# Side-chain changes in an antibody Fv modelled against a DUF4160 protein

The target is a DUF4160 domain-containing protein from Rhodospirillaceae.

Target sequence: MPTLLVFNGFKLRLYFGDHGVPHVHLISADCAAVIAIETGEVITGDAPAAALETAHAYVAANRDALLTLWRK

Starting heavy (HC) and light (LC) chains, each numbered sequentially: VH: EVQLLESGGGLVQPGGSLRLSCAASGFTSRLSAMAWVRQAPGKGLEWVSRIWLSTGNTHYADSVKGRFTISRDNSKNTLYLQMNSLRAEDTAVYYCAGQEKDYDEDGYQKILSGFAHWGQGTLVTVSS VL: DIQMTQSPSSLSASVGDRVTITCRASQSVSDNLAWYQQKPGKAPKLLIYKASTLQTGVPSRFSGSGSGTEFSLTISGLQPDDFATYYCQQDYTNLLTFGQGTKVEIK

A model of the two together, with the target as the first chain:
Amino acid sequence: MPTLLVFNGFKLRLYFGDHGVPHVHLISADCAAVIAIETGEVITGDAPAAALETAHAYVAANRDALLTLWRK
Amino acid sequence: EVQLLESGGGLVQPGGSLRLSCAASGFTSRLSAMAWVRQAPGKGLEWVSRIWLSTGNTHYADSVKGRFTISRDNSKNTLYLQMNSLRAEDTAVYYCAGQEKDYDEDGYQKILSGFAHWGQGTLVTVSS
Amino acid sequence: DIQMTQSPSSLSASVGDRVTITCRASQSVSDNLAWYQQKPGKAPKLLIYKASTLQTGVPSRFSGSGSGTEFSLTISGLQPDDFATYYCQQDYTNLLTFGQGTKVEIK
């Protein structure tokens, strides 16, 4: 379960052995969202727009590395 | 314990409007989302709408989008469903439902599947 | 929209039987799958969440399994109290869907 990024009370995480389309979790004390690696879109959940923007930028910049991690 | 109580159901003509309420009490801080789920007589469950309590963002089933509005009055712990342009196929028992937060070992929220809390339902009948 | 298809639509079984209900998703829903029990005139009751996690207060004879597109609910040692309709529900997307339900009748 690598933590990919920590920012402003949020964490972005990938869980090994997870199912479905490749995705990461954006989590905080108050909310959680699941973001598709290939599209950067929110699959489910919700988070403030600023946190989603940061997560989307990270996913876009690191897509290939994240897909490699997902497939392990 | 979270307790949910719906009200506002009744008989209404096609094209009419009705507002449902759901009073929430108990440990409502446990909730990540609230939703409306309906069940037509003799039929299965159909999700209608959900509101995420942290952000206030809303989502709707295609069958009600543009006609129904989910909202919450945070000061009263009350969930609403404003139903406009009602049709015969909207006839159903309407349930208020609550989704709990889930936390990982670090204390961060994770999305929990399923609705653990349900009201008793309120009947809406759309008939001329 | 993710379609959830349950089978069978109904079944009859005896007290003490092992009963399995299946739920198939039109696309992967990961483990974001819940099971509900509903008795006539009552609100649904959450039995299982996250595909296999038993809700507090639910008897251990209920179990859930599966991930991705195929899931099952198993009742081991069916009791008279288990006469009900069972629904699966995905919460993988923000557009939730239920299966059409499975009615379990006690012989």

All structures and binding effects described here come from computer modelling rather than measurement.

## HC Thr55 to Phe

HC Thr55, in CDR-H2, hydrogen-bonds to target Asp46 and rests against Ala47 and Pro48 (residues without HC or LC belong to the target). With Phe here, predicted binding is essentially unchanged, and the parent stays. The mutant cannot be placed reliably, so its contacts offer no explanation.

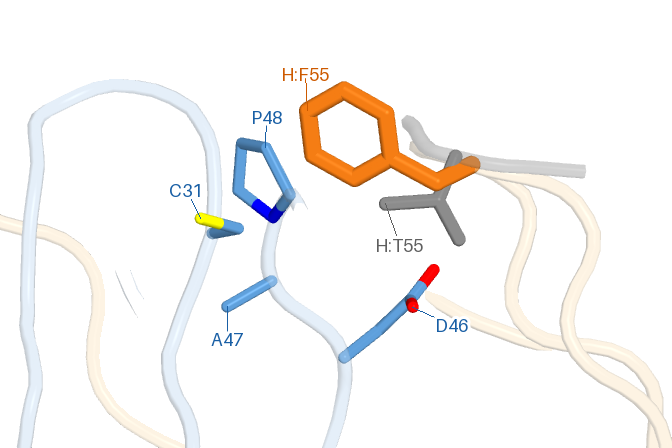
HC Thr55 to Phe near target Asp46, Ala47 and Pro48, with the old side chain gray, the new one orange and target residues blue. The close-ups each come from a single predicted structure, whose polar contacts are dashed; the text follows the consensus of the predictions, so the two can differ.

## HC Trp52 to Lys, Gln109 to Phe and Ile111 to Tyr; LC Tyr92 to Ser

HC Trp52 covers Gly45 and Asp46, HC Gln109 meets Ser28, Asp30 and Cys31, HC Ile111 lies against Ala32, Ala33, Thr44 and Gly45, and LC Tyr92 touches Ile43. This mutant is a poorer predicted binder and is discarded. Its pose is uncertain; removing aromatic surface may hurt, but no single change can be blamed.

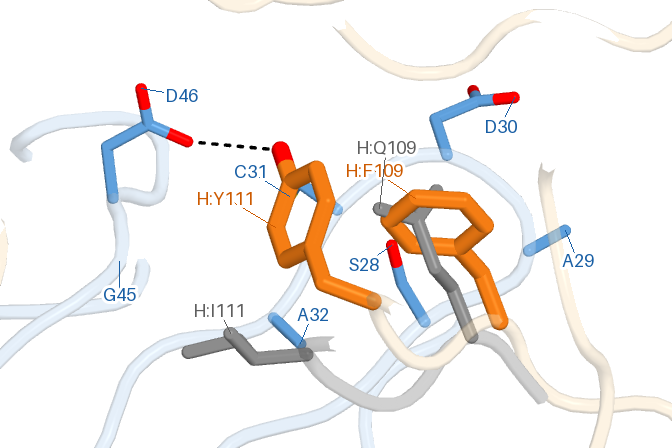
HC Gln109 to Phe and Ile111 to Tyr, with target Ser28 to Ala32, Gly45 and Asp46.

## LC Asn94 to Pro

In CDR-L3, LC Asn94 hydrogen-bonds to Thr44 and to the backbone of Ile43 and Gly45. Proline is predicted to be tolerated, without displacing the parent. It makes no lasting target contact, suggesting that these bonds contribute little net benefit in this parent.

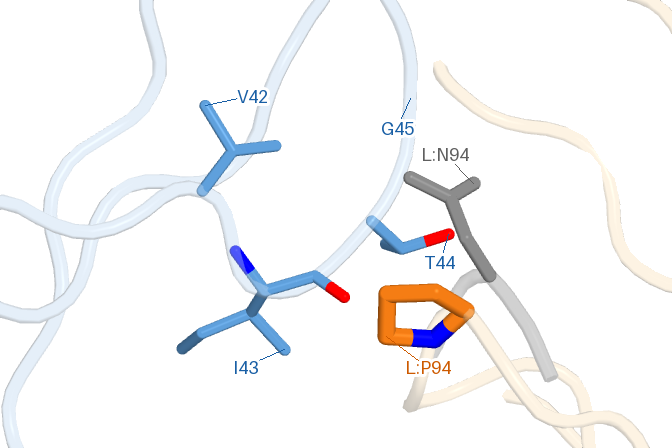
LC Asn94 to Pro beside target Val42 to Gly45.

## HC Gln109 to Phe; LC Asp91 to Glu

HC Gln109 pairs with the Ser28 backbone and contacts Asp30 and Cys31, while LC Asp91 only grazes Thr44. Predicted binding is improved, and both changes are carried forward. HC Phe109 keeps the backbone bond and settles against Cys31 and Ala32; LC Glu91 remains marginal. Covering these small nonpolar residues plausibly helps, although the two changes are not separated.

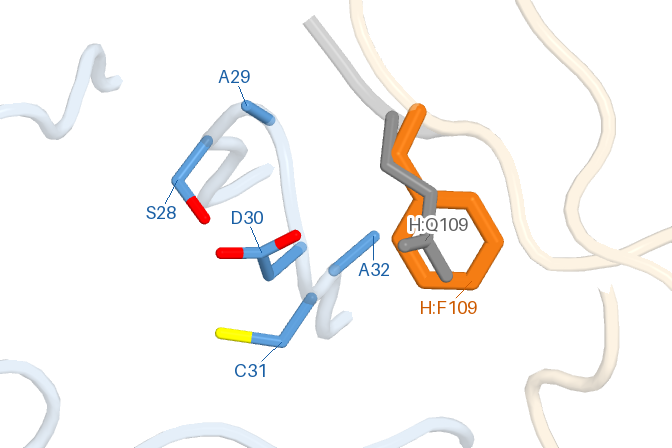
HC Gln109 to Phe beside target Ser28 to Ala32.

## LC Thr93 to Arg

LC Thr93 makes only faint contact with Ile43 and Thr44. The mutant is much more likely to bind, by the model, and becomes the parent. LC Arg93 forms a salt bridge with Glu41 and a backbone hydrogen bond with Ile43, probably anchoring CDR-L3 along this target loop. The pose also adjusts, adding CDR-H3 contacts with Tyr15 and His25 but losing the salt bridge from HC Lys101 to Asp30.

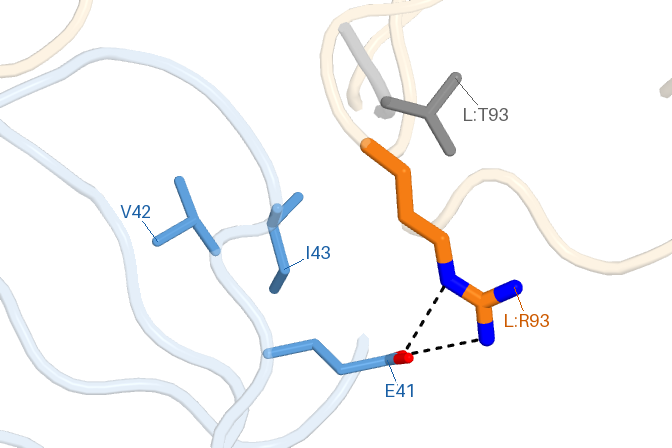
LC Thr93 to Arg near target Glu41, Val42 and Ile43, with the old binder superposed on the new pose.

## LC Ser30 to Met

LC Ser30, in CDR-L1, sits against Gly20 and Val21 and hydrogen-bonds to the Val21 backbone. Methionine leaves predicted binding about the same and is not retained. It reaches further, to His23 and Ile43, but the hydrogen bond and CDR-H3 contacts with Tyr15 disappear, perhaps cancelling the gain.

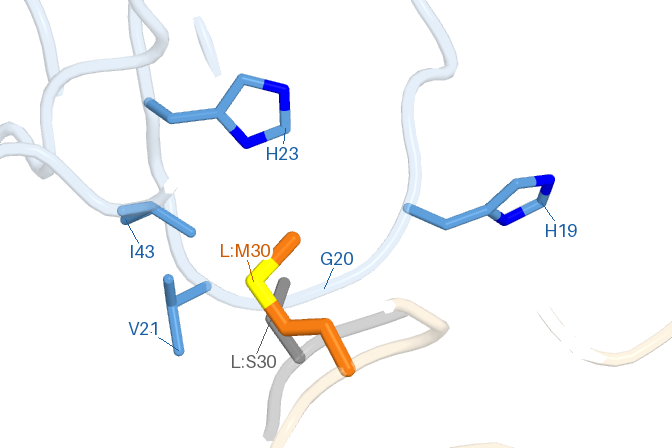
LC Ser30 to Met among target Gly20, Val21, His23 and Ile43.

## HC Phe109 to Leu, Lys110 to His and Ile111 to Leu; LC Asn94 to Leu

In this parent, HC Phe109 touches Asp30, HC Lys110 lies along Tyr15 and His25, HC Ile111 meets Ala32 and Gly45, and LC Asn94 bonds to the Ile43 and Gly45 backbone. Together the changes reduce predicted binding and are dropped. Both HC leucines still touch the target, but HC His110 misses His25, LC Leu94 disengages, and HC Asp104 loses Tyr15. A looser hold around Tyr15 and His25 is one possible cause.

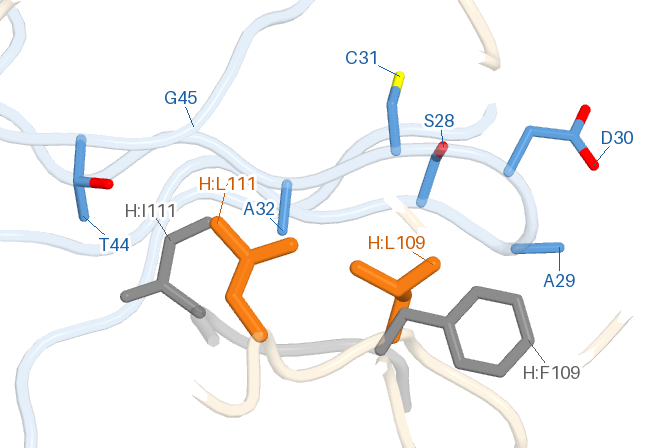
HC Phe109 to Leu and Ile111 to Leu, with target Ser28 to Ala32, Thr44 and Gly45.

## HC Ser54 to Asp and Asp106 to Arg

HC Ser54 skims Asp30 and Cys31, and HC Asp106 forms a salt bridge with Arg13. The pair is predicted to be severely damaging, so the parent stands. HC Asp54 lies close to the similarly charged Asp30, while HC Arg106 holds no stable contact. Each change brings a charge to a region bearing the same sign, and either could be responsible.

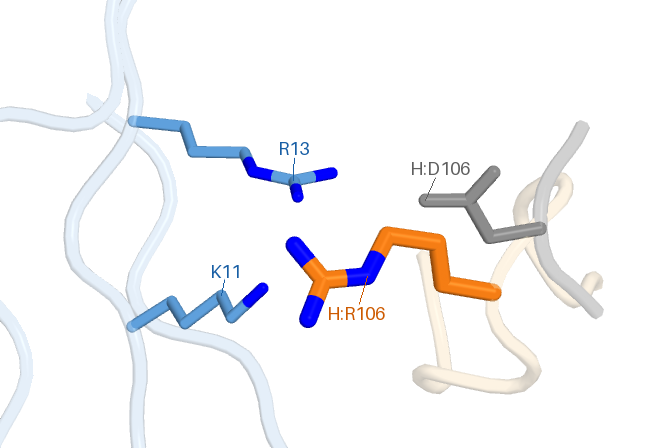
HC Asp106 to Arg near target Lys11 and Arg13, with the old binder superposed on the new pose.

## HC Trp52 to Phe, Glu105 to Asp and Lys110 to Arg; LC Ser30 to Asp

HC Trp52 covers Gly45 and Asp46, HC Glu105 brushes Met1, HC Lys110 contacts Tyr15 and His25, and LC Ser30 meets Gly20 and Val21. The result is a better predicted binder and the next parent. HC Phe52 and LC Asp30 preserve their predecessors' contacts, and HC Asp105 has no persistent partner. HC Arg110 adds a salt bridge to Asp18, which LC Lys50 gives up, and hydrogen-bonds through its backbone to His25. HC Lys101 also regains Asp30. The arginine's reach may explain the gain, but it is not tested alone.

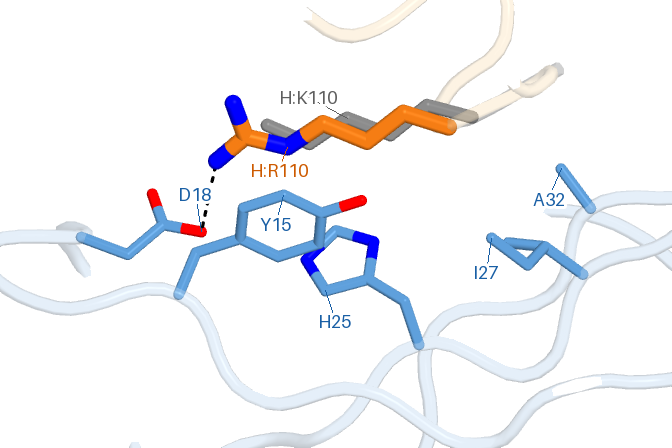
HC Lys110 to Arg with target Tyr15, Asp18 and His25.

## HC Tyr108 to Asp

HC Tyr108 leans on Lys11, Arg13 and Ile27. Aspartate is predicted to be advantageous and is adopted. It forms salt bridges with Lys11 and Arg13 while still touching Ile27. A carboxylate evidently suits this basic strand better than a neutral ring does.

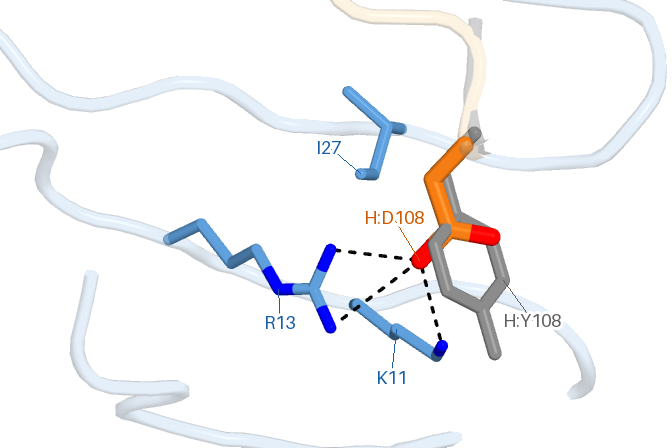
HC Tyr108 to Asp facing target Lys11, Arg13 and Ile27.

## HC Thr55 to Arg, Arg110 to Tyr and Leu112 to Val; LC Asp30 to Leu

HC Thr55 bonds to Asp46, HC Arg110 engages Tyr15, Asp18 and His25, HC Leu112 grazes Gly45, and LC Asp30 bonds to the Val21 backbone. Predicted binding is sharply reduced, and the parent is kept. HC Arg55 gains a salt bridge with Asp46, but HC Tyr110 loses Asp18 and HC Lys101 loses target Asp30. HC Val112 disengages, and LC Leu30 shifts to His23, Val34 and Ile43. The combined polar losses may outweigh the new pairing.

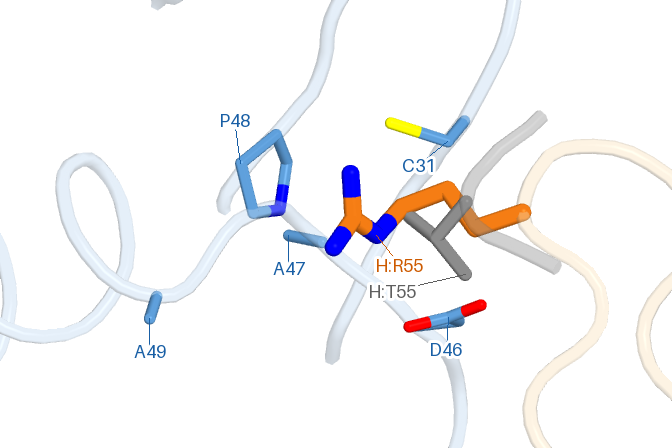
HC Thr55 to Arg beside target Asp46, Ala47 and Pro48.

## LC Arg93 to Tyr

LC Arg93 pairs with Glu41 and the Ile43 backbone. The model finds the tyrosine mutant about equally likely to bind, and arginine stays. LC Tyr93 keeps the backbone bond, hydrogen-bonds to Glu41 and lies along Glu41, Val42 and Ile43. A large side chain able to donate a hydrogen bond thus seems sufficient here, even without charge.

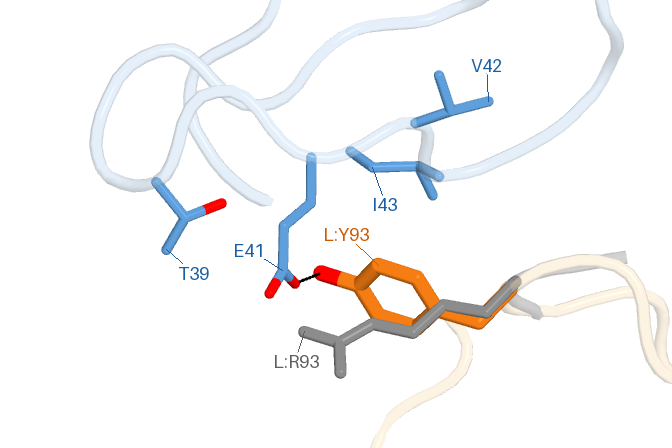
LC Arg93 to Tyr along target Glu41, Val42 and Ile43.

## HC Arg110 to Gln; LC Asn94 to Pro

HC Arg110 spans Tyr15, Asp18 and His25, while LC Asn94 contacts Thr44 and the Gly45 backbone. This mutant is a far poorer predicted binder and is set aside. HC Gln110 merely brushes Ala32, LC Pro94 is detached, and HC Asp104 loses its salt bridge to Arg13. Since the proline was tolerated earlier, losing the arginine is the likelier cause, though that comparison used a different parent.

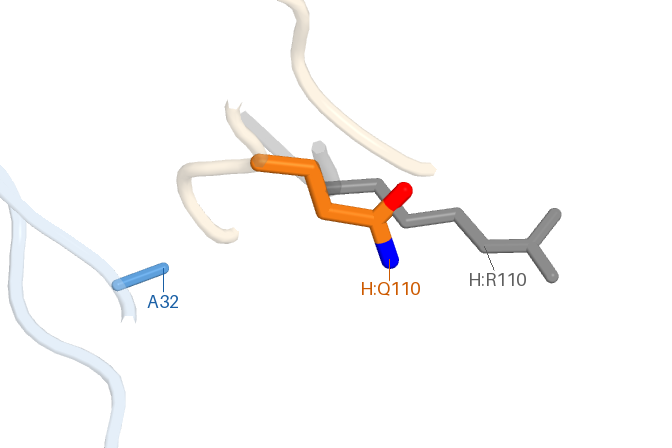
HC Arg110 to Gln near target Ala32, with the old binder superposed on the new pose.

## HC Phe52 to Ser and Asp104 to Tyr; LC Asp31 to Phe and Tyr92 to Trp

HC Phe52 rests on Gly45 and Asp46, and HC Asp104 engages Met1, Arg13 and Tyr15. LC Asp31 sits near the like charge of Asp18, and LC Tyr92 touches Ile43. By the model, the mutant is much less likely to bind, and it is not kept. No dependable pose emerges, so blaming the lost HC ring or carboxylate remains conjecture.

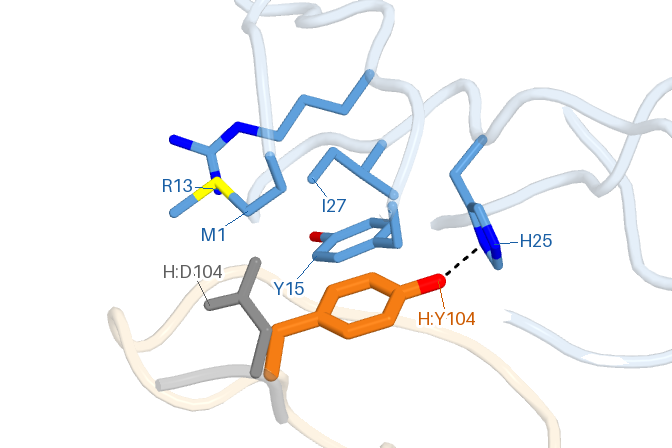
HC Asp104 to Tyr with target Met1, Arg13, Tyr15 and His25.

## HC Phe52 to Leu and Asn57 to Ser; LC Asp30 to Pro and Glu91 to Trp

HC Phe52 and HC Asn57 both contact Asp46, the latter through a hydrogen bond. LC Asp30 meets Gly20 and Val21, and LC Glu91 just reaches Ile43 and Thr44. The combination greatly reduces predicted binding, leaving the parent in place. With the complex too uncertain to read, the damage cannot be traced to particular contacts.

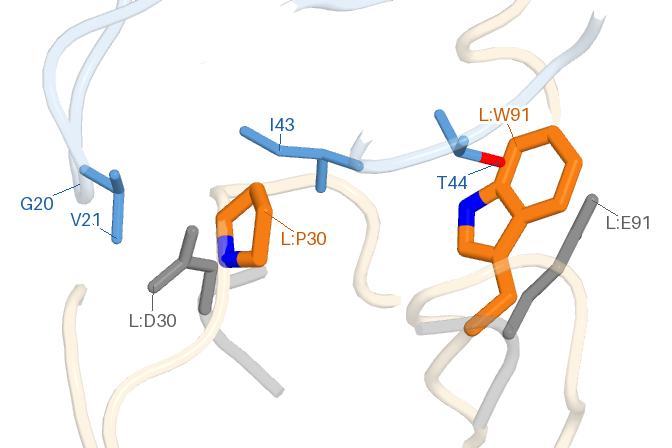
LC Asp30 to Pro and Glu91 to Trp, with target Gly20, Val21, Ile43 and Thr44.

## HC Asp106 to Asn

HC Asp106 touches Met1 and forms a salt bridge with Arg13. Its neutral counterpart is predicted to be highly damaging and is rejected. HC Asn106 keeps Met1 but loses the salt bridge, and HC Asp104 also releases Arg13. Because size is nearly conserved, the missing charge is the probable cause.

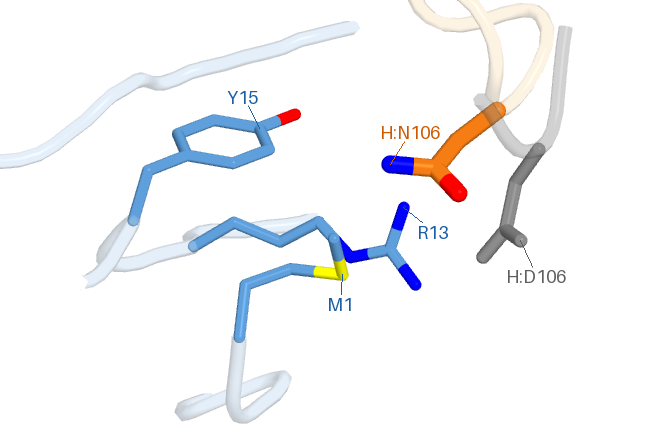
HC Asp106 to Asn near target Met1, Arg13 and Tyr15.

## HC Asp106 to Glu

The same aspartate, contacting Met1 and Arg13, is now lengthened by a methylene group. Predicted binding is effectively unchanged, and the parent remains. HC Glu106 preserves both interactions, supporting the inference that negative charge matters more here than exact length.

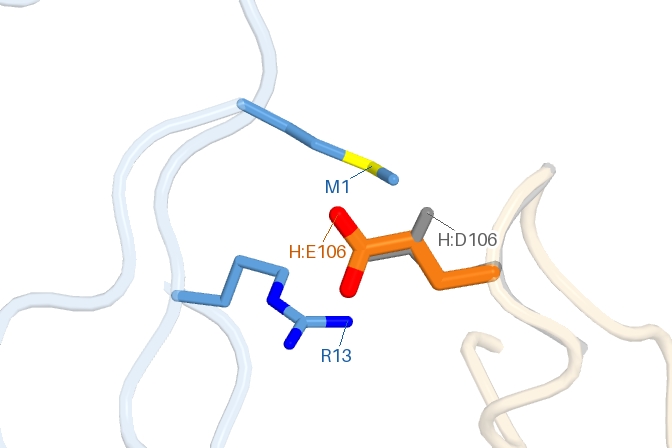
HC Asp106 to Glu with target Met1 and Arg13.

## HC Asp104 to Tyr

HC Asp104 forms a salt bridge with Arg13, hydrogen-bonds to Tyr15 and touches Met1. Tyrosine alone yields a much poorer predicted binder and is not adopted. It only skims Tyr15 and His25, while HC Arg110 loses its Asp18 salt bridge and its packing against His25. The aspartate appears to support its neighbours, and its replacement could by itself account for the earlier mutant containing this change.

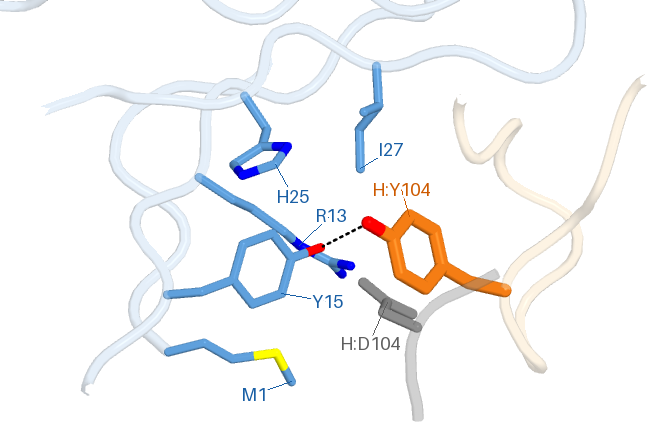
HC Asp104 to Tyr among target Arg13, Tyr15 and His25.

## The final design and the target's preferences

The best design is the parent established by HC Tyr108 to Asp. It also carries HC Phe52, Asp105, Phe109 and Arg110, and LC Asp30, Glu91 and Arg93. Its predicted binding is greatly improved over the start, and its interface is modelled with confidence.

Final sequences: VH: EVQLLESGGGLVQPGGSLRLSCAASGFTSRLSAMAWVRQAPGKGLEWVSRIFLSTGNTHYADSVKGRFTISRDNSKNTLYLQMNSLRAEDTAVYYCAGQEKDYDDDGDFRILSGFAHWGQGTLVTVSS VL: DIQMTQSPSSLSASVGDRVTITCRASQSVDDNLAWYQQKPGKAPKLLIYKASTLQTGVPSRFSGSGSGTEFSLTISGLQPDDFATYYCQQEYRNLLTFGQGTKVEIK

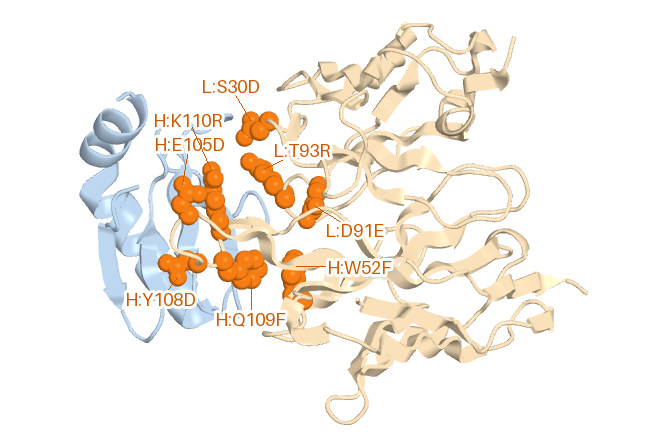
The final complex, with the target pale blue, the binder pale orange and side chains that differ from the start as orange spheres.

The predictions most clearly favor acidic CDR-H3 side chains facing target Lys11 and Arg13: Asp at HC 104 and 108, and Asp or Glu at HC 106. They also favor Arg or Tyr at LC 93, reaching Glu41 while the backbone pairs with Ile43.

Support is weaker where changes came in groups. It points to Arg at HC 110 against Tyr15, Asp18 and His25, Phe at HC 109 over Cys31 and Ala32, and an aromatic ring at HC 52 over Gly45 and Asp46. HC Thr55 and Asn57 supply hydrogen bonds to Asp46 throughout the comparison of first and final designs, though neither is shown to be essential.

The modelled results argue against removing the negative charge at HC 104 or 106 and, less directly, against replacing HC Arg110 or placing an acid beside target Asp30. Extra hydrophobic bulk at HC 55 or LC 30 brings no predicted benefit.